# Fitting a nanobody to a DUF2203 family protein

The surface this nanobody covers, on a DUF2203 family protein from Actinomycetota, is a helical stretch and an adjoining loop, with aromatic side chains set among acidic ones. Every structure here is predicted, and every binding outcome is computed from those structures rather than measured.

Target: MDSDPVDRYFSVEQARAALPDIVEQAERLIDLRWRLADAQFDLQHAEAPDSSVPEAKALEARVHDIVEGFTQQGLQVKGVAPLLLDFPAQVEGREGLLCWLEREPDLAYWHPVELGFMGRRPIPD

Starting nanobody: EVQLVESGGGVVQPGGSLRLSCVASRIDIKYGRMAWYRQTPGNQRDWLATIKYRDRTNYADSVKGRFTVSRDNAKNTVYLQMNSLRPEDTALYYCRDLYNDYWGQGTLVTVSS

Folding the sequences together gives this model.
Amino acid sequence: MDSDPVDRYFSVEQARAALPDIVEQAERLIDLRWRLADAQFDLQHAEAPDSSVPEAKALEARVHDIVEGFTQQGLQVKGVAPLLLDFPAQVEGREGLLCWLEREPDLAYWHPVELGFMGRRPIPD
Amino acid sequence: EVQLVESGGGVVQPGGSLRLSCVASRIDIKYGRMAWYRQTPGNQRDWLATIKYRDRTNYADSVKGRFTVSRDNAKNTVYLQMNSLRPEDTALYYCRDLYNDYWGQGTLVTVSS
Repeated sequence: MDSDPVDRYFSVEQARAALPDIVEQAERLIDLRWRLADAQFDLQHAEAPDSSVPEAKALEARVHDIVEGFTQQGLQVKGVAPLLLDFPAQVEGREGLLCWLEREPDLAYWHPVELGFMGRRPIPD
Repeated sequence: EVQLVESGGGVVQPGGSLRLSCVASRIDIKYGRMAWYRQTPGNQRDWLATIKYRDRTNYADSVKGRFTVSRDNAKNTVYLQMNSLRPEDTALYYCRDLYNDYWGQGTLVTVSS
């Protein structure tokens, strides 16, 4: 099968313009992530029965919805703890990913698809 | 690695109050799950109170209404406010990071007339 089309590629300018809204969604995800981790810990701990299964499932569903929203916007979610988001792009004539790790103040790094996050380098501007 | 340092223990009369502090380093307690325990000789450590994300709290029945756990994120510090102290509250008090399973060294509280 030919590779499925990527929903979109981002230019650096397009990704940076989108970032404020993406960060707002990321902040909601990070809050839910910690609330979910807290609820899951309670359910697994013999001495801390302060959370319920329906509560944890509701938090889990909200996390899933935001992750799915990132995917529908054309992003790849590479991790949620910490949150790592990739914007598909072509950089220096090759297929790459503009990457944003939670707490980074802007979109400053990319990596070739084949190297992954550990191969990240500054975006050539 | 996490480091936890308790302080504020001492000798207090029955009915008195005391505030314990637990200063954390190498974690951000805003996102932490922090608990207080106490131990008397020959016994297991007893859970007393937990503070969780968004300041959700839980208390053991033995201290509910008398003890309050809180935190100051700017100082990366967890507190245990202990009111209406009784001789039975005499113990070594520990702070614990529940996510990383790390303990402080403890601070001694003695309630005696």

Numbering is sequential along each chain, not by an antibody scheme. Initially, binder Tyr31 rests on target Trp34, binder Leu98 and Tyr99 meet target Phe41, and basic side chains in CDR1 and CDR2 pair with target aspartates. Each candidate is made from the working design, the best so far, and compared with it.

## Candidate 1

How does Thr57Pro/Leu98Ile affect the thermodynamic favourability of binding? It is predicted to fall sharply. Binder Thr57 grazes target Asp50 and binder Leu98 lies against target Phe41, but the variant cannot be placed reliably. Proline may distort CDR2, though neither mutation is tested alone.

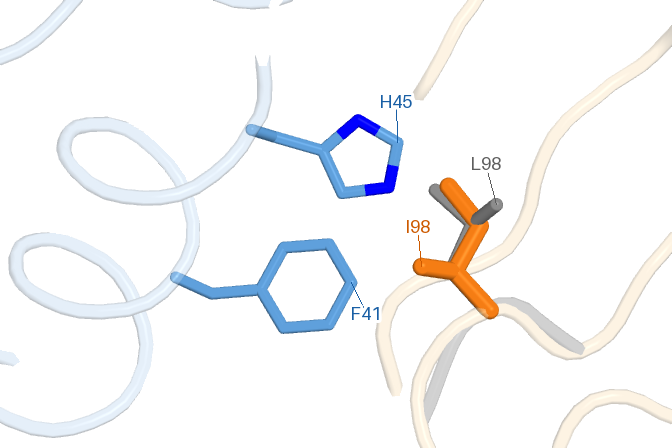
Leu98Ile laid onto the earlier pose near target Phe41 and His45, with the old side chain gray, the new one orange and target residues blue. Only one of the repeated predictions is pictured each time, with dashes for its possible hydrogen bonds; only those that persist from model to model count as bonds in the text.

## Candidate 2

Does Tyr31Asn make the nanobody bind better? No, it is predicted to bind worse. The binder gives up the ring that rests on target Trp34, and no dependable pose emerges. In this starting context, a small amide may be a poor substitute for that packing.

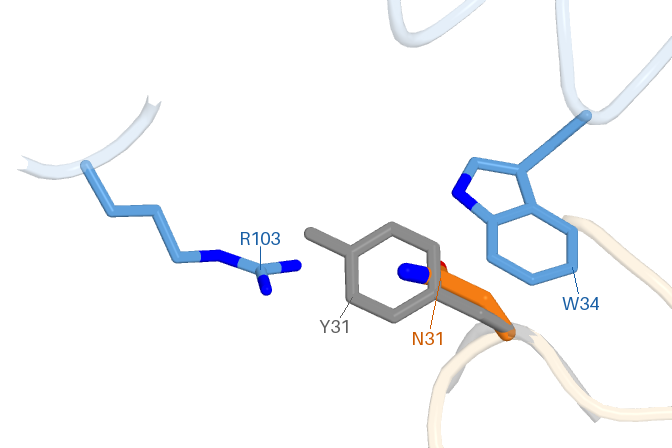
Tyr31Asn with target Trp34 and Arg103.

## Candidate 3

Does the Tyr31Ile/Arg54Asn variant bind less well than the working design? Yes, less well, by prediction. Binder Tyr31 contacts target Trp34, while binder Arg54 forms a salt bridge with target Asp31 despite lying near target Arg35. The new contacts are uncertain, but neutral asparagine cannot keep that bridge, which may contribute.

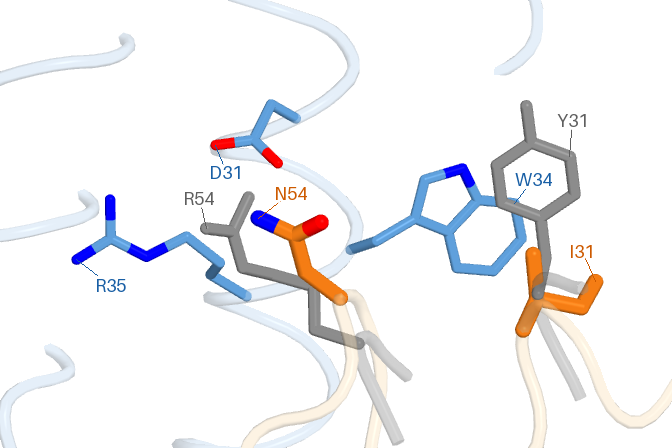
Tyr31Ile/Arg54Asn with target Asp31, Trp34 and Arg35.

## Candidate 4

Can Arg33Tyr/Tyr53Gln out-bind the working design? No, it is predicted to fall far short. Binder Arg33 pairs with target Asp38 and Asp42, and binder Tyr53 hydrogen-bonds to target Asp31 while covering Trp34 and Arg35. The variant has no trustworthy pose; losing either the charge or the ring at 53 could be responsible.

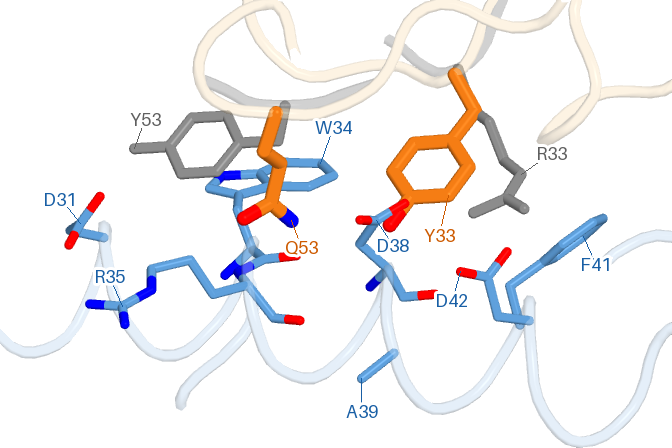
Arg33Tyr/Tyr53Gln laid onto the earlier pose, with target Asp31, Trp34, Asp38 and Asp42.

## Candidate 5

Could Tyr31Phe/Tyr99Phe weaken the interaction? Unlikely; predicted binding stays similar. Binder Phe31 keeps the contact with target Trp34, and binder Phe99 adds target Trp34, Ala37 and Asp38 to the tyrosine's contact with Phe41. Target Asp38 gains a hydrogen bond from the binder's Tyr53 backbone but loses its salt bridge with binder Arg56. These shifts may cancel, and the pair is not kept.

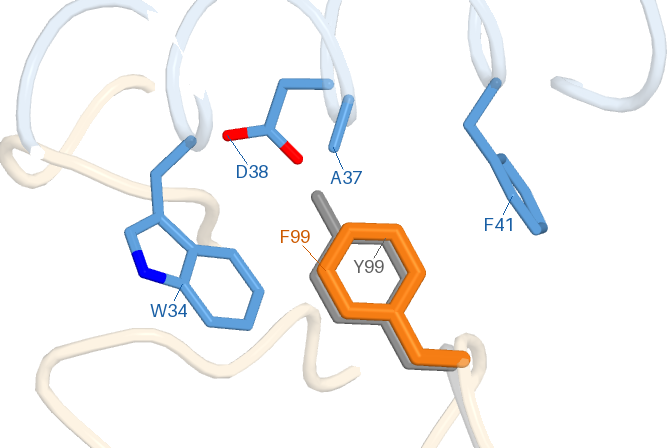
Tyr99Phe with target Trp34, Ala37, Asp38 and Phe41.

## Candidate 6

What does Arg33His/Leu98Pro do to the favourability of binding? The prediction drops steeply. Both original binder residues touch target Phe41, and the variant's placement is unresolved. Short, mostly neutral histidine is unlikely to maintain arginine's bridges to target Asp38 and Asp42, while proline may bend CDR3.

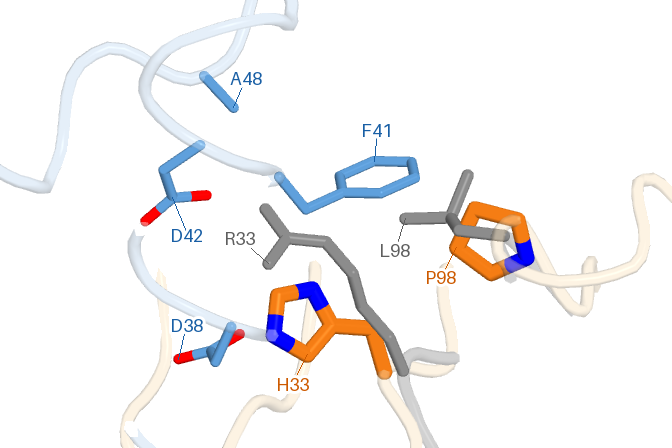
Arg33His/Leu98Pro laid onto the earlier pose, with target Asp38, Phe41 and Asp42.

## Candidate 7

Does Tyr31Asn/Tyr99Asn improve binding? No, predicted binding is far worse. The binder loses its rings against target Trp34 and Phe41, and no convincing pose remains. The drop exceeds that for Tyr31Asn alone, suggesting that asparagine at 99 carries its own cost.

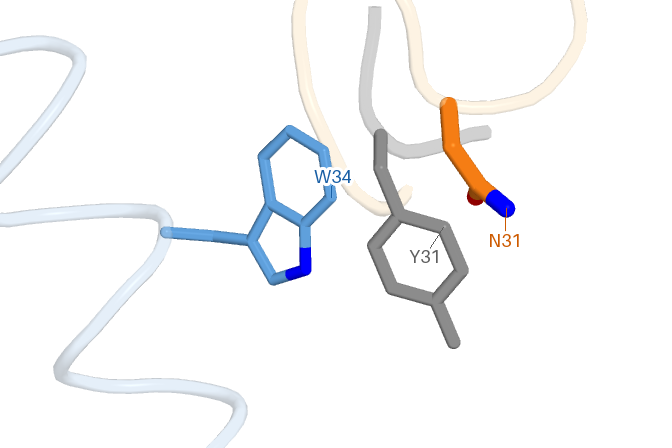
Tyr31Asn beside target Trp34.

## Candidate 8

Does Tyr31Ile/Leu98Ser bind less well than the working design? No, it is predicted to bind better, and both mutations are carried forward. Binder Ile31 takes over the packing against target Trp34. Binder Ser98 touches target Phe41 as leucine does, but its hydroxyl also hydrogen-bonds to target Glu47.

That glutamate gains a salt bridge with binder Arg33 and a hydrogen bond with binder Thr50, although binder Lys52 loses its bridge to target Asp50. Closer engagement of Glu47 plausibly explains the gain, but neither mutation can be credited alone.

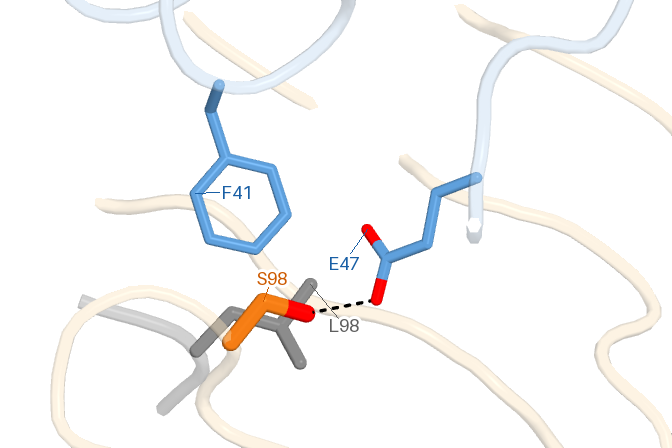
Leu98Ser with target Phe41 and Glu47.

## Candidate 9

Can Tyr53Lys/Arg56Asp out-bind the working design? No, its modelled binding falls far short. Binder Tyr53 spreads across target Asp31, Trp34 and Arg35, and binder Arg56 sits near that same arginine. Aspartate might ease the repulsion, but lysine probably replaces the ring poorly. Without a reliable pose, the cause stays open.

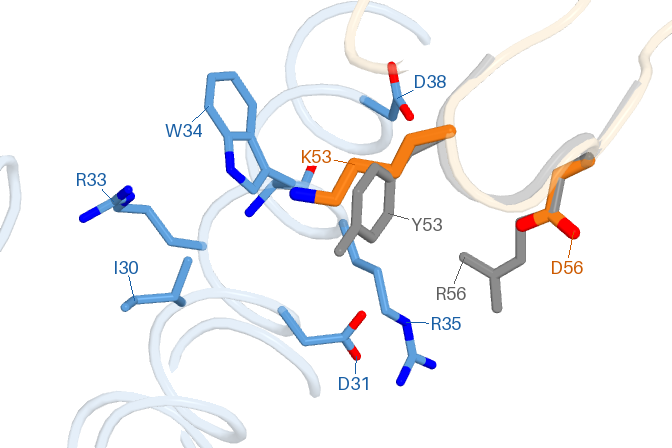
Tyr53Lys/Arg56Asp laid onto the earlier pose, with target Asp31, Trp34, Arg35 and Asp38.

## Candidate 10

Could Arg33Tyr/Tyr53Trp weaken the interaction? Yes, it is expected to weaken it greatly. Binder Arg33 now bridges target Asp38, Asp42 and Glu47, which uncharged tyrosine cannot do. Tryptophan keeps binder position 53 aromatic but is bulkier and has no hydroxyl to offer target Asp31. Where the new rings settle is unclear.

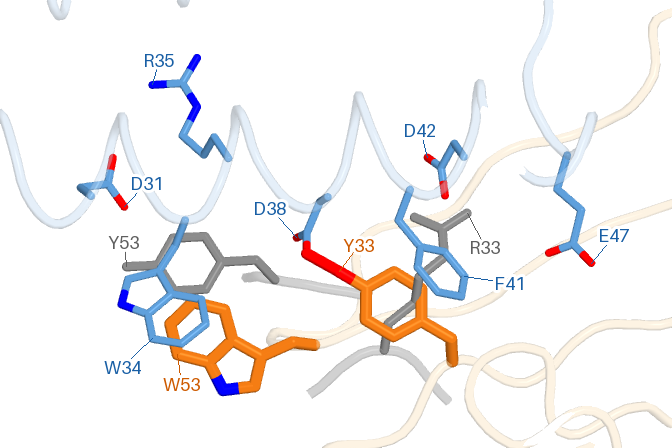
Arg33Tyr/Tyr53Trp with target Asp31, Trp34, Asp38, Asp42 and Glu47.

## Candidate 11

How does Tyr99Phe affect the favourability of binding? It is predicted to rise, and the mutation is kept. Binder Phe99 retains the packing against target Ala37, Asp38 and Phe41 but gives up tyrosine's hydrogen bonds there, while binder Arg33 regains a bond to the target's Asp38 backbone.

Burying the hydroxyl may cost more than its bonds repay. The same mutation is part of the tie in candidate 5, so its benefit may depend on the surrounding residues.

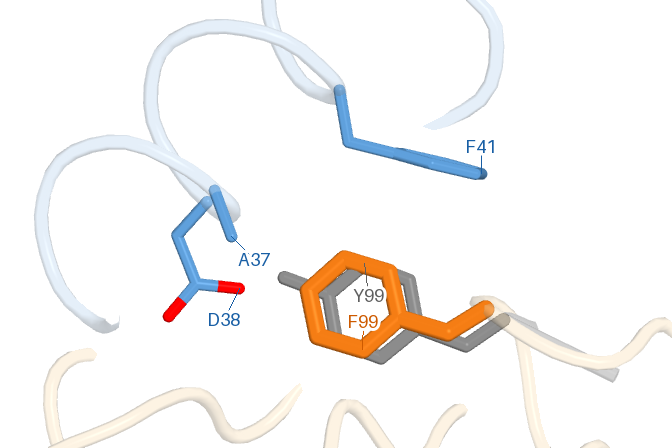
Tyr99Phe with target Ala37, Asp38 and Phe41.

## Candidate 12

Does Lys30Ser/Ile31Asn make the nanobody bind better? Yes, predicted binding goes up, and both mutations join the working design. Binder position 30 has no lasting target contact before or after. Binder Asn31 meets target Trp34 as isoleucine does, and binder Phe99 now reaches that ring too.

The contacts explain little of this gain. Asn31 does worse in candidate 2, so either context matters or Ser30 supplies the benefit.

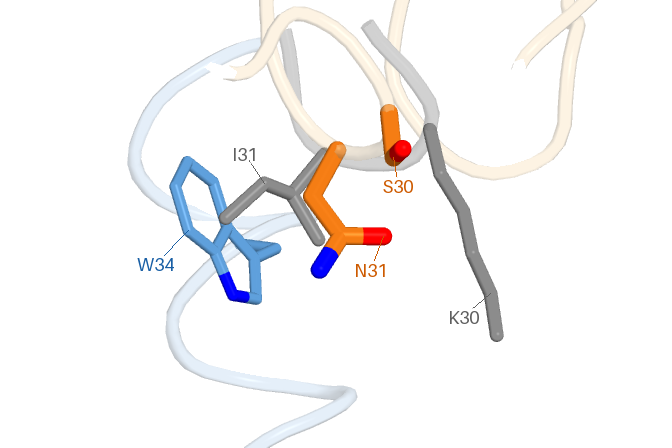
Lys30Ser/Ile31Asn with target Trp34.

## Candidate 13

Does Lys52His/Phe99Met bind less well than the working design? Yes, far less well in the prediction. Binder Lys52 pairs with target Asp42, and binder Phe99 covers target Trp34, Ala37, Asp38 and Phe41. The variant finds no clear placement; histidine probably sacrifices the salt bridge, and flexible methionine lacks a flat face for packing.

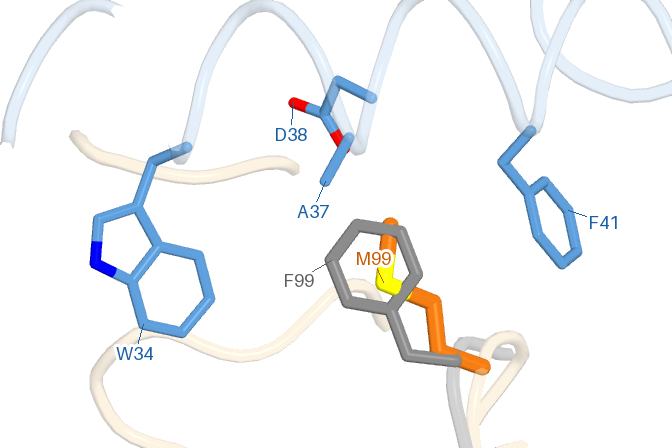
Phe99Met with target Trp34, Ala37, Asp38 and Phe41.

## Candidate 14

Can Ser98Lys/Phe99Lys out-bind the working design? No, computed binding falls far short. Long cations replace the binder's hydroxyl at target Glu47 and its ring by target Trp34 and Phe41, leaving the pose in doubt. Even on an acidic surface, added positive charge apparently cannot stand in for fit.

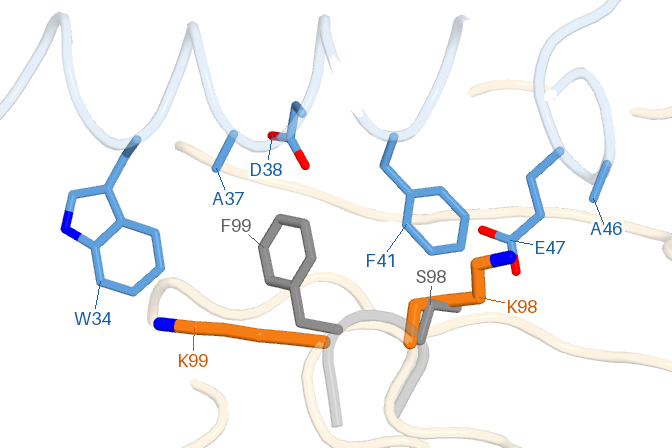
Ser98Lys/Phe99Lys laid onto the earlier pose, with target Trp34, Asp38, Phe41 and Glu47.

## Candidate 15

Could Thr50Arg/Arg54Lys weaken the interaction? Yes, weakening is predicted. Binder Arg50 trades threonine's hydrogen bond to target Glu47 for a bridge to target Asp42 and bonds to the loop backbone. Binder Lys54 only grazes target Asp31, arginine's salt-bridge partner. Binder Arg33 and Arg96 also lose their bridges to Glu47, and new contacts with target Asp50 seem not to compensate.

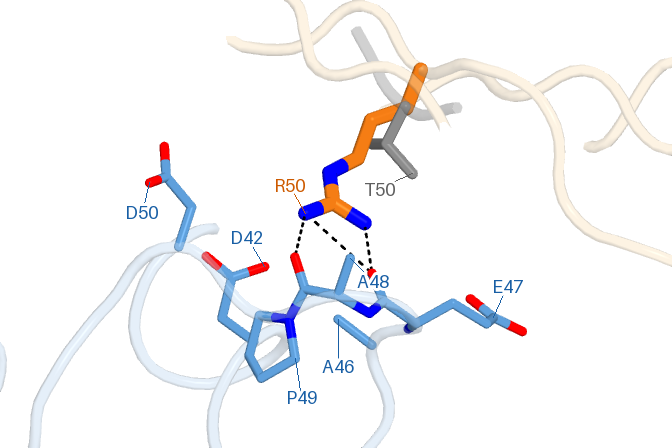
Thr50Arg with target Asp42, Glu47, Ala48 and Asp50.

## Candidate 16

How does Arg33Trp change the favourability of binding? It is computed to fall sharply. Binder Arg33 lies against target Phe41 while pairing with Asp38, Asp42 and Glu47; the tryptophan variant cannot be positioned with confidence. This single mutation isolates the position's importance, probably because a bulky neutral ring suits this acidic cluster poorly.

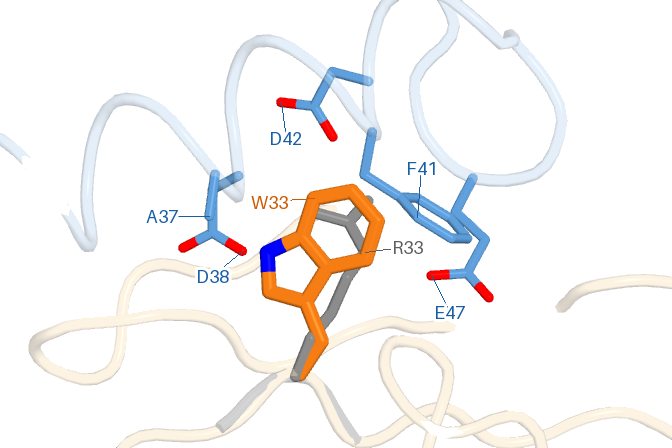
Arg33Trp laid onto the earlier pose, with target Asp38, Phe41, Asp42 and Glu47.

## Candidate 17

Does Asn58Val/Ser98Gly improve binding? No, it is predicted to bind far worse. Binder Val58 touches target Ala48 in place of asparagine's hydrogen bond to the target's Glu47 backbone. Binder Gly98 loses serine's bond to Glu47 and scarcely reaches target Phe41. Both remove polar links to the loop, a likely reason for the drop.

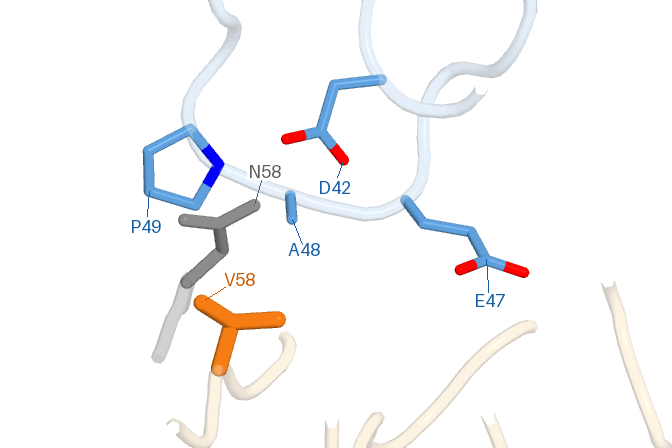
Asn58Val with target Asp42, Glu47, Ala48 and Pro49.

## Candidate 18

Does Tyr53Ile/Phe99Asn bind less well than the working design? Yes, predicted binding is much weaker. The binder's original rings together cover the target helix from Asp31 to Phe41, and both touch Trp34. Smaller side chains probably leave that surface poorly covered, though there is no credible pose to confirm it.

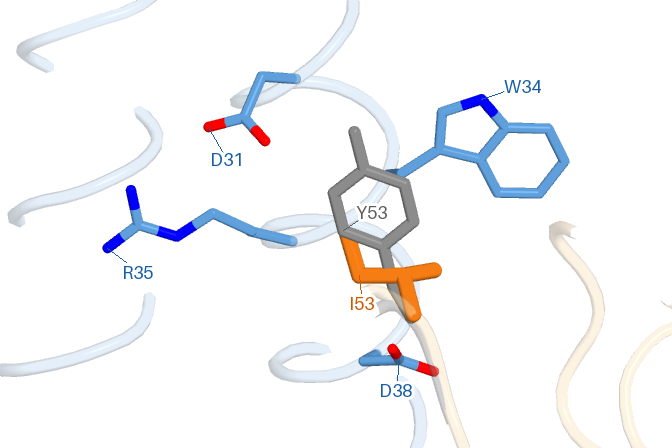
Tyr53Ile laid onto the earlier pose, with target Asp31, Trp34, Arg35 and Asp38.

## Candidate 19

Can Arg96Gln out-bind the working design? No, it is predicted to fall short. Binder Arg96 forms a salt bridge with target Glu47, whereas glutamine makes no persistent target contact. Binder Tyr37, Asn58 and Ser98 also lose contacts with Glu47, suggesting that the arginine steadies a wider network. New links to target Asp50 appear not to replace it.

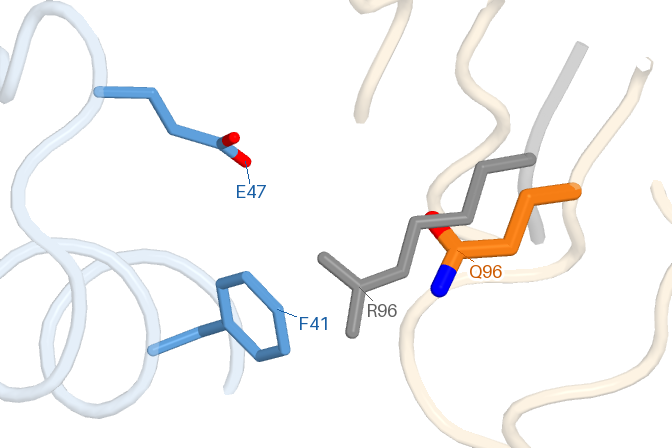
Arg96Gln with target Phe41 and Glu47.

## What this target wants

The best design is candidate 12, which differs from the start by Lys30Ser/Tyr31Asn/Leu98Ser/Tyr99Phe. It is predicted to bind far better than the starting nanobody, with moderate confidence in the modelled interface.

Final nanobody: EVQLVESGGGVVQPGGSLRLSCVASRIDISNGRMAWYRQTPGNQRDWLATIKYRDRTNYADSVKGRFTVSRDNAKNTVYLQMNSLRPEDTALYYCRDSFNDYWGQGTLVTVSS

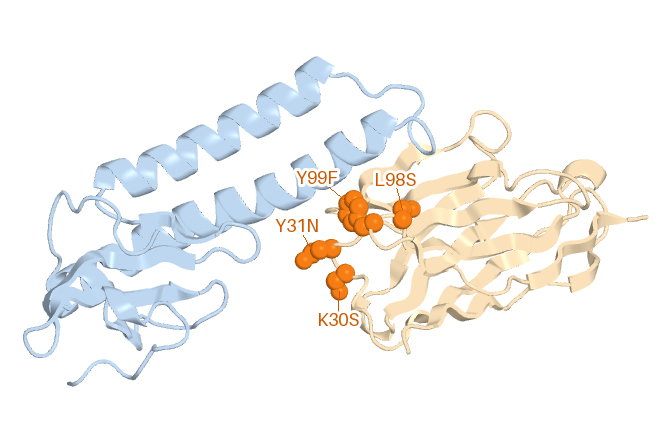
The final complex, with the target pale blue, the binder pale orange and side chains that differ from the start as orange spheres.

The predictions favor well-placed positive charge: binder Arg33 among target Asp38, Asp42 and Glu47, and binder Arg96 at Glu47. Keeping binder Lys52 at target Asp42 and binder Arg54 at target Asp31 also looks useful, though that evidence comes from paired mutations. Around target Glu47, the favored design supplies hydrogen bonds from binder Tyr37, Thr50, Asn58 and a small, polar Ser98.

Along the helix, the predictions favor rings: binder Phe99 against target Trp34 and Phe41, and, on paired evidence, binder Tyr53 by target Asp31 and Trp34. Binder position 31 accepts varied side chains, depending on context.

They disfavor replacing Arg33 with a ring or neutralising Arg96. Combinations that put proline at binder 57 or 98, remove the ring at 99, or strip polar contacts from target Glu47 also fare poorly.